Client: The site I want to bind is awkward: a greasy, partly aromatic surface with acidic and basic side chains set among the hydrophobic ones, and a strand whose backbone can also hydrogen-bond. A binder has to bury oil without stranding charge. The target is Sm protein F, a component of the core of the splicing machinery's RNA-protein particles, and the binder is an antibody Fv.
Target sequence: MSFVPVNPKPFLQELIGKPALVRLKWGQEYQGTLQSVDSYMNIQLLNAVEWVNGEKTGDLGEIFIRCNNVLWISEKVPEEPEKNE
Starting heavy and light chains: VH: EVQLVESGGGLVQPDGSLRLSCAVSGYSISSRFLWNWIRQTPGKGLEWVASVLSEKYKYYNPSVKGRITISRDGSKNTFYLQMNSLRAEDTAVYYCAKIYGFFAGARFDVWGQGTLVTVSS VL: DIQLTQSPSSLSASVGDRVTITCRASKSLSYNGHNYLNWYQQKPGRAPKLLIYAADVLESGVPSRFSGSGSGTDFTLTISSLQPEDFATYYCQQLFSEAWTFGQGTKVEIK

The predicted pose of the binder on its target:
């Protein structure tokens, strides 16, 4: 039952309120604020933006992602903003 | 833009001590990534040594547990490997590296250039 | 610990050849339909470079001639058409459980 050397529950709980990037096993990526993680490790993102193959494909708002669909999750650390105006 | 730079390697006597440093730039070390040391001996390949997420969550290869301590210092944006009771088999190039993400997609995505530690026999 | 055994330990091949490297784990690396197995390339004097993660996902910027496959205990790295810059040592690596381990490496030499 264990995977990766770090128990992910403490990490996920500390990530609540922070920007996150989530990749699903089928290749979709979601960027949003991690709002909650339930006892089954399912996650809720706010202001979620969907990306597929490097292209933005939607603004989804609030989404819930089942943990078994998650390939990886990470904190999205801010980089210098890009302005395409 | 994220860079990891090792320092502190060199020649050391058997049973001696050495502290390696990994300076992190482009990210705060307080970011929720796993920060790691990996070593490579000539002819043996790669061996994971230690990892730190926070002061509460530190992980060590059993082969080095009890002799090696990983730590971090947020004020210097640096994490460390303290090595004690050094032996000839500890001679290696030591890399610091960052794990991106958690779950199955976790991987070492950024590596330093390496620092050589030589334990004289 | 989970041992990773690569085959072959070394090989020599010509530019354009299809190269296959295998990695066998002493325990399954699969969980919830995911495989906890990564592949790295290392050139002499350089740090390892990530090629493939989760057994079959190509890292951004890695040429499409590299691919990975496998599940459970048996995994394969394939180079579909070997190029001169692919001279290197290749390592598989698991992040399934402590202690995380690497395969012993496969050295690829180009004739």
């Amino acid at each position: 039952m264990s995977f990766v050397p770090v128990n992910p529950k403490p990490f996920l709980q500390e990530l609540i309120g922070k920007p996150a990037l989530v990749r699903l096993k089928w290749g979709q990526e979601y960027q949003g604020t991690l709002q909650s993680v339930d006892s089954y490790m399912n996650i809720q993102l706010l202001n979620a933006v969907e990306w597929v193959n490097g292209e933005k494909t939607g603004d989804l708002g609030e989404i819930f992602i089942r943990c078994n669909n998650v390939l990886w999750i990470s904190e999205k650390v801010p980089e210098e903003p890009e302005k395409n105006e | 833009e994220v860079q990891l730079v090792e320092s502190g390697g060199g020649l050391v006597q058997p049973d001696g001590s050495l502290r390696l440093s990994c300076a992190v730039s482009g990210y705060s070390i307080s970011s929720r990534f796993l920060w790691n040391w990996i070593r490579q001996t000539p002819g043996k390949g790669l061996e994971w040594v230690a990892s730190v997420l926070s002061e509460k969550y530190k992980y060590y290869n059993p082969s080095v547990k009890g002799r090696i301590t990983i730590s971090r210092d947020g004020s210097k944006n640096t994490f460390y490997l303290q090595m004690n009771s050094l032996r000839a088999e500890d001679t290696a190039v030591y890399y610091c590296a960052k794990i991106y993400g958690f779950f199955a997609g976790a991987r070492f995505d950024v590596w330093g250039q390496g620092t050589l530690v030589t334990v004289s026999s | 610990d989970i041992q990773l055994t690569q085959s072959p330990s070394s090989l020599s091949a010509s530019v354009g050849d299809r190269v296959t490297i295998t990695c066998r784990a002493s325990k399954s690396l699969s969980y919830n339909g995911h495989n906890y197995l990564n592949w790295y390339q290392q050139k002499p004097g350089r740090a390892p470079k990530l090629l493939i993660y989760a057994a079959d996902v190509l890292e951004s910027g890695v040429p499409s001639r590299f691919s990975g496959s496998g599940s459970g205990t048996d995994f394969t790295l394939t180079i579909s058409s070997l190029q001169p810059e692919d001279f290197a040592t290749y390592y598989c690596q698991q992040l399934f459980s402590e202690a995380w381990t690497f395969g012993q490496g496969t050295k690829v030499e180009i004739k």

Consultant: Then that pair is the working design until a variant beats it. Residue numbers simply count along each chain as shown. Structures and binding changes alike come from a structure prediction model, and nothing here has been measured in a lab.

Client: Does the heavy F33->W variant, in CDR-H1, enhance binding of the binder to the target?

Consultant: No, predicted binding is reduced, so F33 stays. In the working design F33 packs against V77 of the target. W33 has no reliably modelled position, so its contacts can't be read. Perhaps the larger indole is hard to fit where a phenyl ring was accepted.

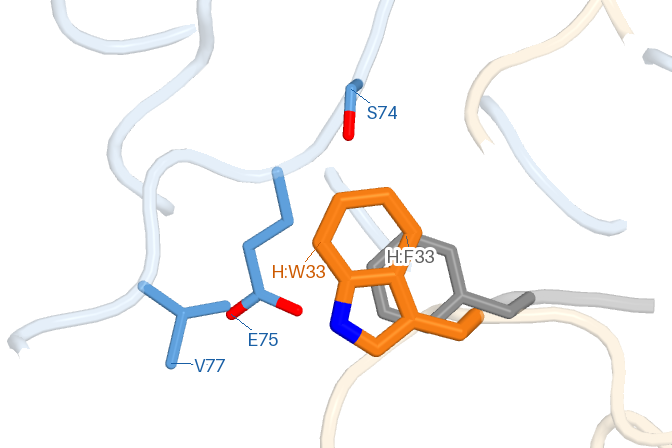
Close-up of heavy F33->W, with the old side chain in gray, the new one in orange and target residues S74, E75 and V77 in blue. Here and below, any dashes link polar atoms that lie close in one sampled model; some don't hold up in repeat predictions, and the text doesn't count them.

Client: Thinking about heavy R32->K for the binder, also in CDR-H1. Worth it?

Consultant: Probably, yes; a gain in binding is predicted, and K32 enters the working design. R32 packs on target F11 and E14, forms a salt bridge with E14, and hydrogen-bonds through its own backbone to E75. K32 keeps both polar links and trades F11 for L15 and K18. Heavy L34 and Y59 now reach F11, and heavy Y57 reaches E14. A likely reason is that lysine keeps the positive charge facing E14 with a slimmer end group, leaving room for neighbors.

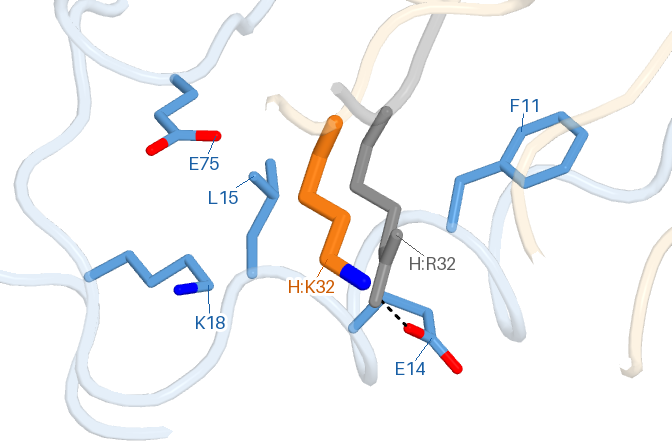
Close-up of heavy R32->K with target residues F11, E14, L15, K18 and E75.

Client: Is binding to the target enhanced by the heavy Y100->F + F103->I variant? Both are in CDR-H3.

Consultant: No, it is predicted to be diminished, and neither edit is kept. F100 holds the same target contacts as Y100, on W72 and S74. F103 packs on P8, L12, V70, W72 and I73, whereas I103 keeps only P8, V70 and I73. The loss of a broad aromatic face at 103 may be to blame, but the pair was tried together, so that is unproven.

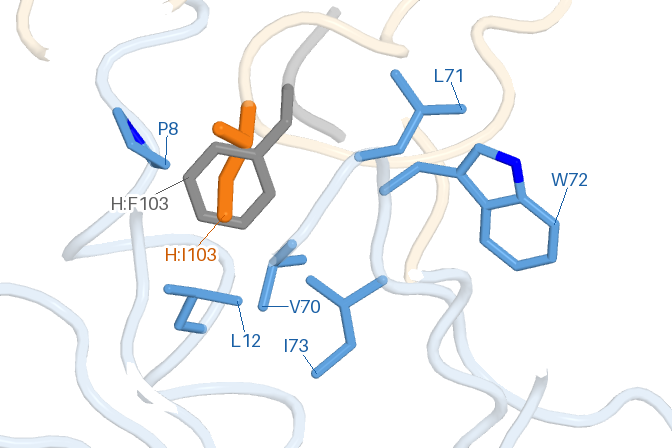
Close-up of heavy F103->I with target residues P8, L12, V70, L71, W72 and I73.

Client: Does the heavy L53->F variant, in CDR-H2, enhance binding of the binder to the target?

Consultant: Yes, binding is predicted to improve, and F53 joins K32 in the working design. L53 packs on target F11 alone; F53 covers F11 and E14. Around it, heavy Y57 swaps E14 for F11, heavy F102 swaps L15 for P8, and heavy F103 adds M41. The flat ring probably suits aromatic F11 while offering more surface than leucine.

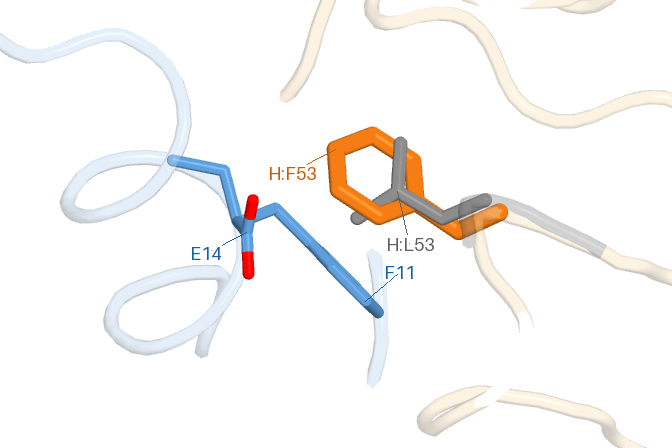
Close-up of heavy L53->F with target residues F11 and E14.

Client: Thinking about heavy Y100->S for the binder, in CDR-H3. Worth it?

Consultant: Probably not; binding is predicted to fall a long way, and Y100 stays. Its ring packs on target W72 and S74, while S100 has no dependable modelled position. Serine is small and polar, so it probably can't replace an aromatic ring beside a tryptophan.

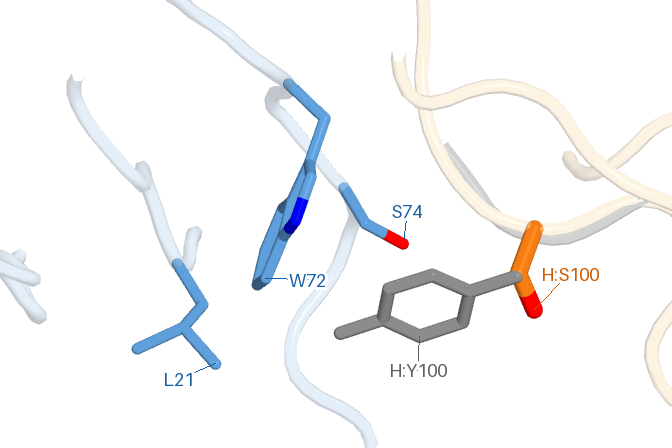
Close-up of heavy Y100->S, the variant laid onto the earlier design's pose, with target residues L21, W72 and S74.

Client: Is binding to the target enhanced by the heavy F102->Y + light L95->E variant? Those are in CDR-H3 and CDR-L3.

Consultant: No, it is strongly diminished in the prediction, and the working design is unchanged. F102 packs on target P8, F11 and I73, and pairs backbone to backbone with I73. Light L95 has no steady target contact. Neither replacement is placed with confidence. Tyrosine's added hydroxyl may sit badly among greasy neighbors, but the new acid on the light chain could equally be at fault.

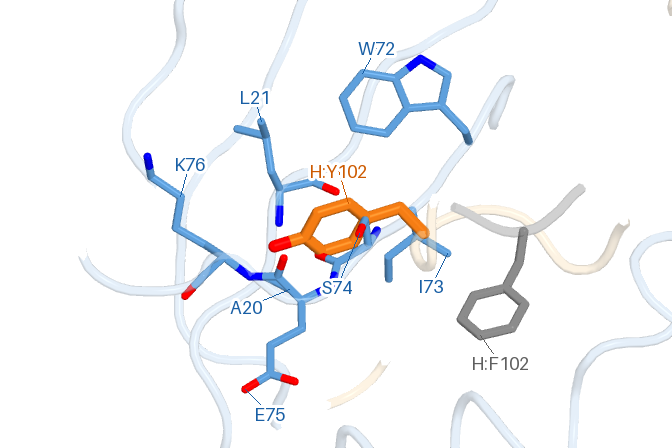
Close-up of heavy F102->Y, the variant laid onto the earlier design's pose, with target residues A20, L21, W72, I73, S74, E75 and K76.

Client: Does the heavy R107->K + light Y36->L variant, in CDR-H3 and CDR-L1, enhance binding of the binder to the target?

Consultant: No, predicted binding is reduced, and both original residues remain. Position 107 has only a marginal contact with target W72, as arginine or as lysine. Light Y36 packs on P5, but L36 merely grazes V6. Light H34 also loses a hydrogen bond to the backbone of N68, though light Y53 gains L71 and light W100 gains F3. Losing the tyrosine ring is a plausible cause, not an isolated one.

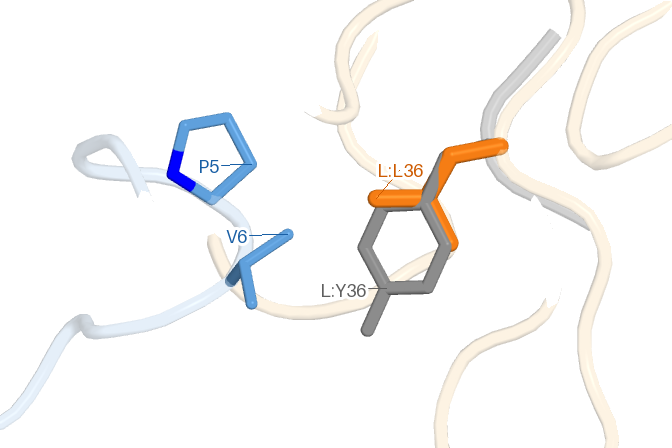
Close-up of light Y36->L with target residues P5 and V6.

Client: Thinking about heavy F102->L for the binder, in CDR-H3. Worth it?

Consultant: Probably not; binding is predicted to fall, so F102 holds its place. L102 keeps F11, I73 and the backbone pairing with I73, but exchanges P8 for L12, and heavy F103 lets go of M41. Greasiness alone seems insufficient here; the aromatic ring probably matters too.

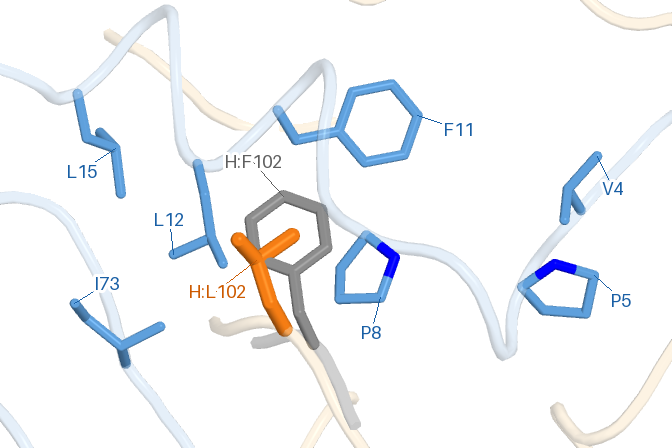
Close-up of heavy F102->L with target residues V4, P5, P8, F11, L12, L15 and I73.

Client: Is binding to the target enhanced by the heavy Y59->E + F102->I variant, in CDR-H2 and CDR-H3?

Consultant: No, the model expects a large loss, and the working design stands. Y59 packs on target F11, whereas E59 has no steady contact. I102 also gives up P8 for L12 while keeping its backbone link to I73. Elsewhere heavy F103 loses M41, and heavy A104 loses its backbone pairing with L71. Swapping an aromatic for an acid beside F11 is an unpromising trade, but the two edits can't be weighed separately.

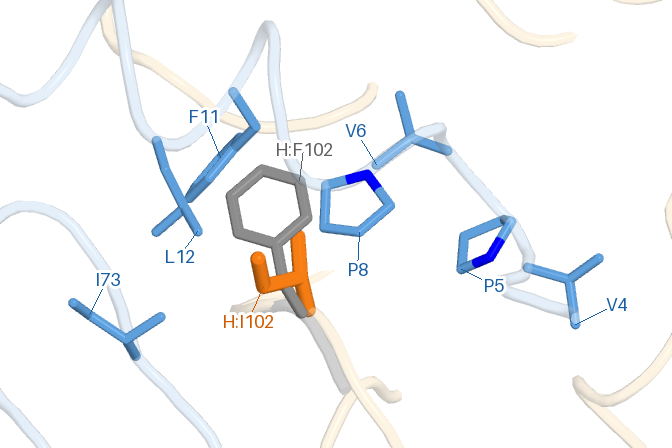
Close-up of heavy F102->I with target residues V4, P5, V6, P8, F11, L12 and I73.

Client: Does the heavy L34->A + Y57->G variant, in CDR-H1 and CDR-H2, enhance binding of the binder to the target?

Consultant: No, binding is predicted to drop sharply, and neither edit is adopted. L34 has no steady target contact at this stage, while Y57 packs on P10 and F11. Neither A34 nor G57 is confidently placed. Glycine has no side chain to cover those two residues, which may explain much of the loss, though the alanine could contribute.

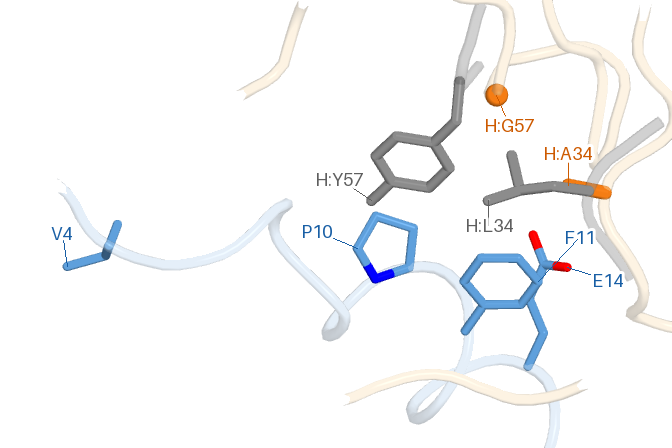
Close-up of heavy Y57->G + L34->A with target residues V4, P10, F11 and E14.

Client: Thinking about heavy Y59->P + light S97->R for the binder, in CDR-H2 and CDR-L3. Worth it?

Consultant: Not for binding; no real change is expected, and the working design is kept. P59 loses Y59's contact with target F11, and R97 only brushes F3, where S97 packed. Heavy Y57 loses P10 as well, while heavy F102 gains L12. Perhaps these outer contacts add little, or small gains and losses cancel.

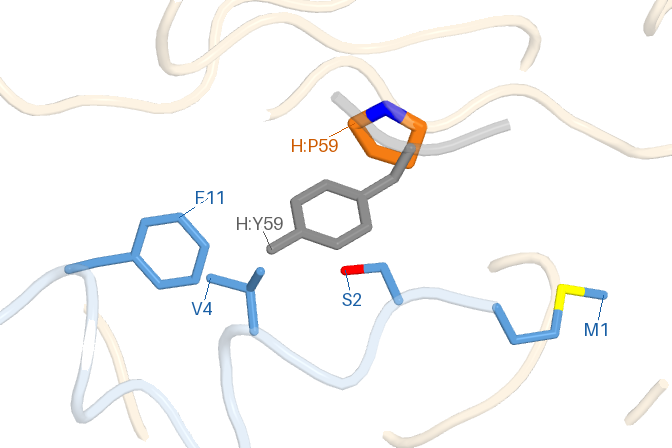
Close-up of heavy Y59->P with target residues M1, S2, V4 and F11.

Client: Is binding to the target enhanced by the heavy G105->I variant, in CDR-H3?

Consultant: No, it is severely diminished by prediction, and G105 remains. This glycine pairs backbone to backbone with target L71, and I105 has no trustworthy modelled position. A branched side chain probably crowds a spot where glycine carries none.

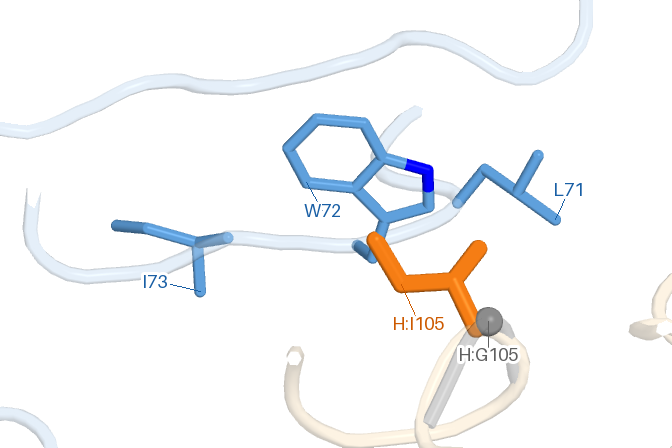
Close-up of heavy G105->I, the variant laid onto the earlier design's pose, with target residues L71, W72 and I73.

Client: Does the heavy K32->I + Y100->P variant, in CDR-H1 and CDR-H3, enhance binding of the binder to the target?

Consultant: No, predicted binding is greatly reduced, and both residues are retained. K32 packs on E14, L15, K18 and E75, with its salt bridge to E14 and backbone hydrogen bond to E75. I32 keeps the backbone bond and packs on F11, E14 and E75, but the salt bridge is gone. P100 loses W72 and only skims S74. Heavy Y57 and Y59 leave F11, and heavy F103 leaves L12; light Y53 gains L71. Lost charge and a lost aromatic ring are both credible causes.

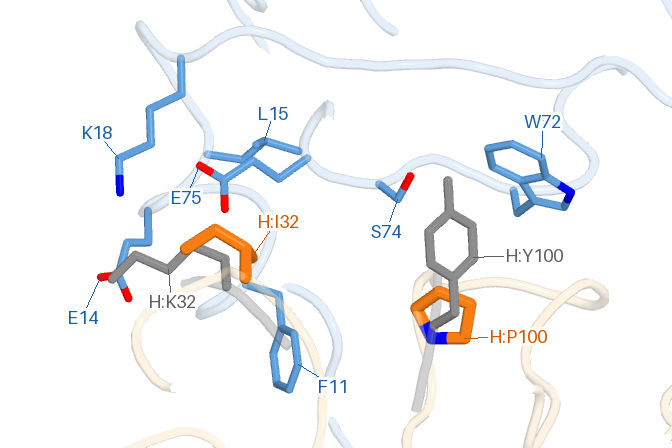
Close-up of heavy K32->I + Y100->P with target residues F11, E14, L15, K18, W72, S74 and E75.

Client: Thinking about heavy Y27->I for the binder, in CDR-H1. Worth it?

Consultant: Not for binding; no appreciable change is expected, so Y27 stays by default. Tyrosine and isoleucine both pack on target V77. Any reasonably sized greasy side chain may do at this spot.

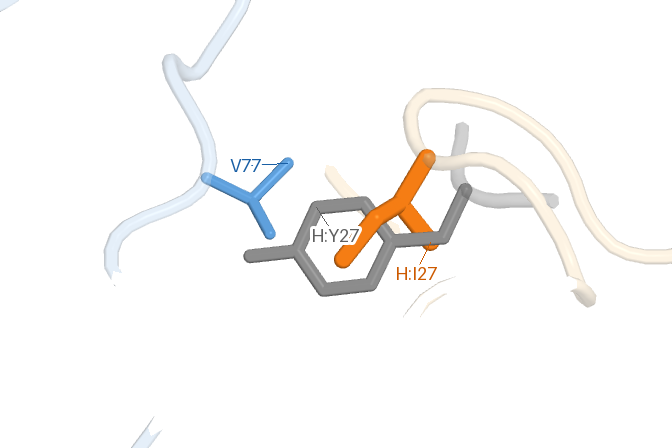
Close-up of heavy Y27->I with target residue V77.

Client: Is binding to the target enhanced by the light S97->T + W100->F variant? Both are in CDR-L3.

Consultant: No, it is essentially unaltered in the prediction, and the working design carries on as before. S97 packs on F3, while T97 lightly touches V4 and P5. W100 packs on V4; F100 moves to F3 and P5. Heavy L34 gains F3, and heavy F102 gains L12 and L15. One greasy aromatic seems able to stand in for another here, with the caveat that both edits came together.

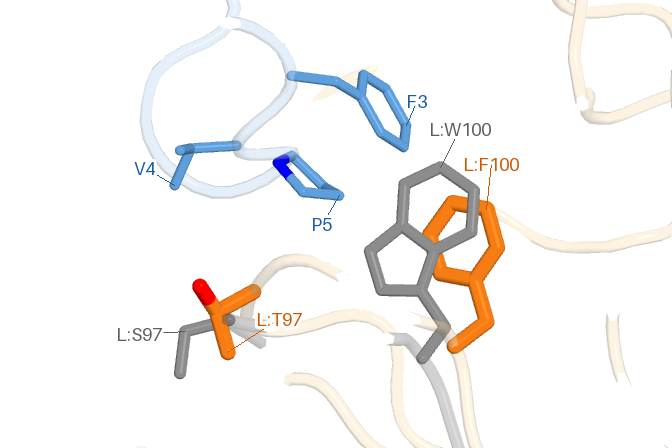
Close-up of light W100->F + S97->T with target residues F3, V4 and P5.

Client: Does the heavy S31->R + K32->H variant, in CDR-H1, enhance binding of the binder to the target?

Consultant: No, binding is predicted to suffer badly, and S31 and K32 stay. S31 barely meets E75 and V77, and R31 does gain a salt bridge with E75. H32 keeps its backbone hydrogen bond to E75 and packs on E14, L15 and K18. Its side chain hydrogen-bonds to the backbone of E14, but K32's salt bridge there is lost. Histidine is a weaker source of positive charge than lysine, which may matter more than the new bridge, though R31 could also be disruptive.

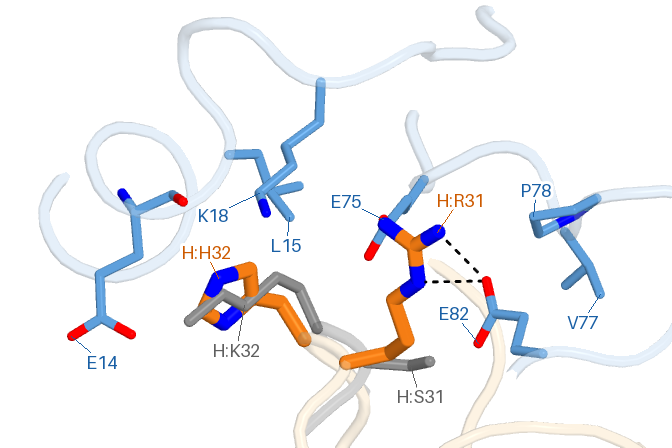
Close-up of heavy K32->H + S31->R with target residues E14, L15, K18, E75, V77, P78 and E82.

Client: Thinking about heavy R107->M for the binder, in CDR-H3. Worth it?

Consultant: Probably not; binding is predicted to fall, and R107 is kept. Its faint contact with target W72 disappears with M107. Heavy A104 loses its backbone pairing with L71, and light H34 loses L71, while light Y53 gains L71 and a hydrogen bond to R23. These mixed changes don't clearly explain the result.

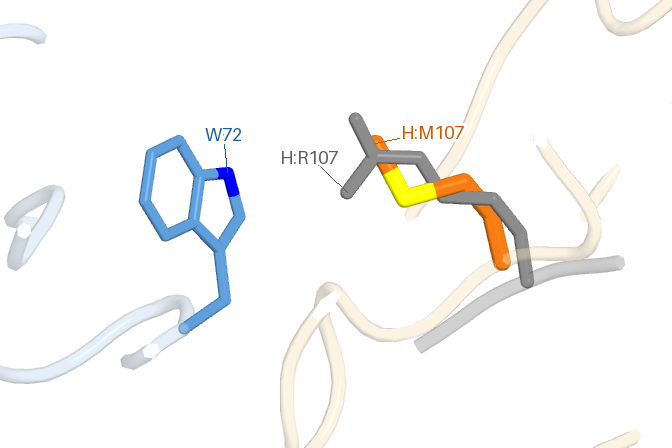
Close-up of heavy R107->M with target residue W72.

Client: Is binding to the target enhanced by the heavy Y100->F + light H34->F variant, in CDR-H3 and CDR-L1?

Consultant: Yes, enhanced, according to the prediction, and both edits enter the working design. F100 keeps Y100's contacts with W72 and S74. Light H34 packs on K25 and L71 and hydrogen-bonds to the backbone of N68 and V70. F34 gives up those hydrogen bonds but packs on all four residues. Nearby, heavy P62 gains F3, heavy F102 gains L12, and light Y53 gains L71. Wider greasy contact at light 34 may outweigh the lost polar links, but the edits' shares can't be separated.

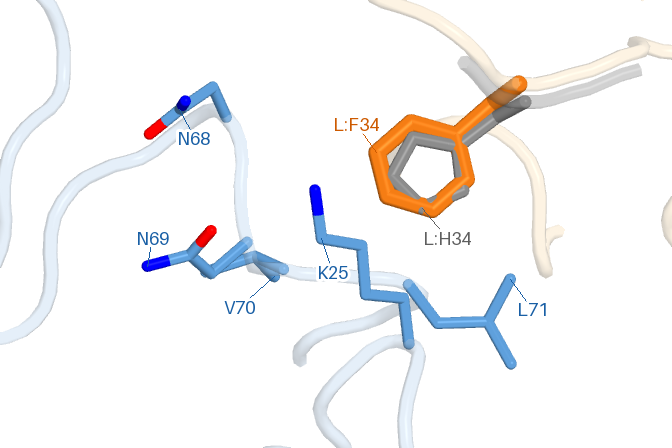
Close-up of light H34->F with target residues K25, N68, N69, V70 and L71.

Client: So where does the working design end up?

Consultant: This is the overall best, carrying heavy R32->K, L53->F and Y100->F with light H34->F. It is predicted to bind far better than the starting pair.
Final heavy and light chains: VH: EVQLVESGGGLVQPDGSLRLSCAVSGYSISSKFLWNWIRQTPGKGLEWVASVFSEKYKYYNPSVKGRITISRDGSKNTFYLQMNSLRAEDTAVYYCAKIFGFFAGARFDVWGQGTLVTVSS VL: DIQLTQSPSSLSASVGDRVTITCRASKSLSYNGFNYLNWYQQKPGRAPKLLIYAADVLESGVPSRFSGSGSGTDFTLTISSLQPEDFATYYCQQLFSEAWTFGQGTKVEIK

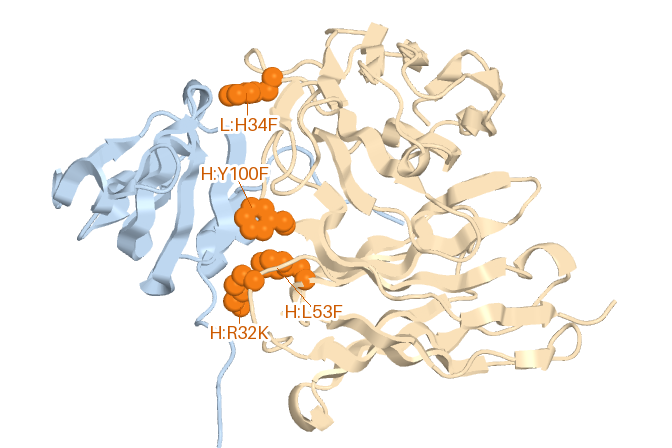
The whole final complex, with the target in pale blue, the binder in pale orange and the side chains that differ from the start as orange spheres.

Client: What does this target want from a binder, then?

Consultant: The predictions favor aromatic side chains around a well-placed positive charge. At heavy 32 they favor lysine: it beats arginine directly, and the variants with isoleucine or histidine there fare much worse, though each carried a second edit. Heavy 53 favors phenylalanine over leucine against F11 and E14.

In CDR-H3, heavy 100 needs an aromatic ring against W72. Serine alone is very costly, and phenylalanine appears in the best design. Heavy 102 favors phenylalanine: leucine alone is worse, and tyrosine and isoleucine do poorly in combinations. Phenylalanine also looks preferable at 103, with the same caution about paired edits. Keep glycine at 105, beside L71, and arginine at 107, even though its contacts don't say why.

On the light chain, phenylalanine at 34 looks promising and tyrosine at 36 looks worth keeping, though neither was tested alone. Heavy Y57 is likewise best left in place. There is more freedom at heavy 27, and apparently at heavy 59 and light 97 and 100, although proline, not glutamate, is the change tolerated at 59.

What to avoid is tryptophan at heavy 33, bulk at heavy 105, loss of the positive charge facing E14, and small or polar replacements for the central aromatic rings.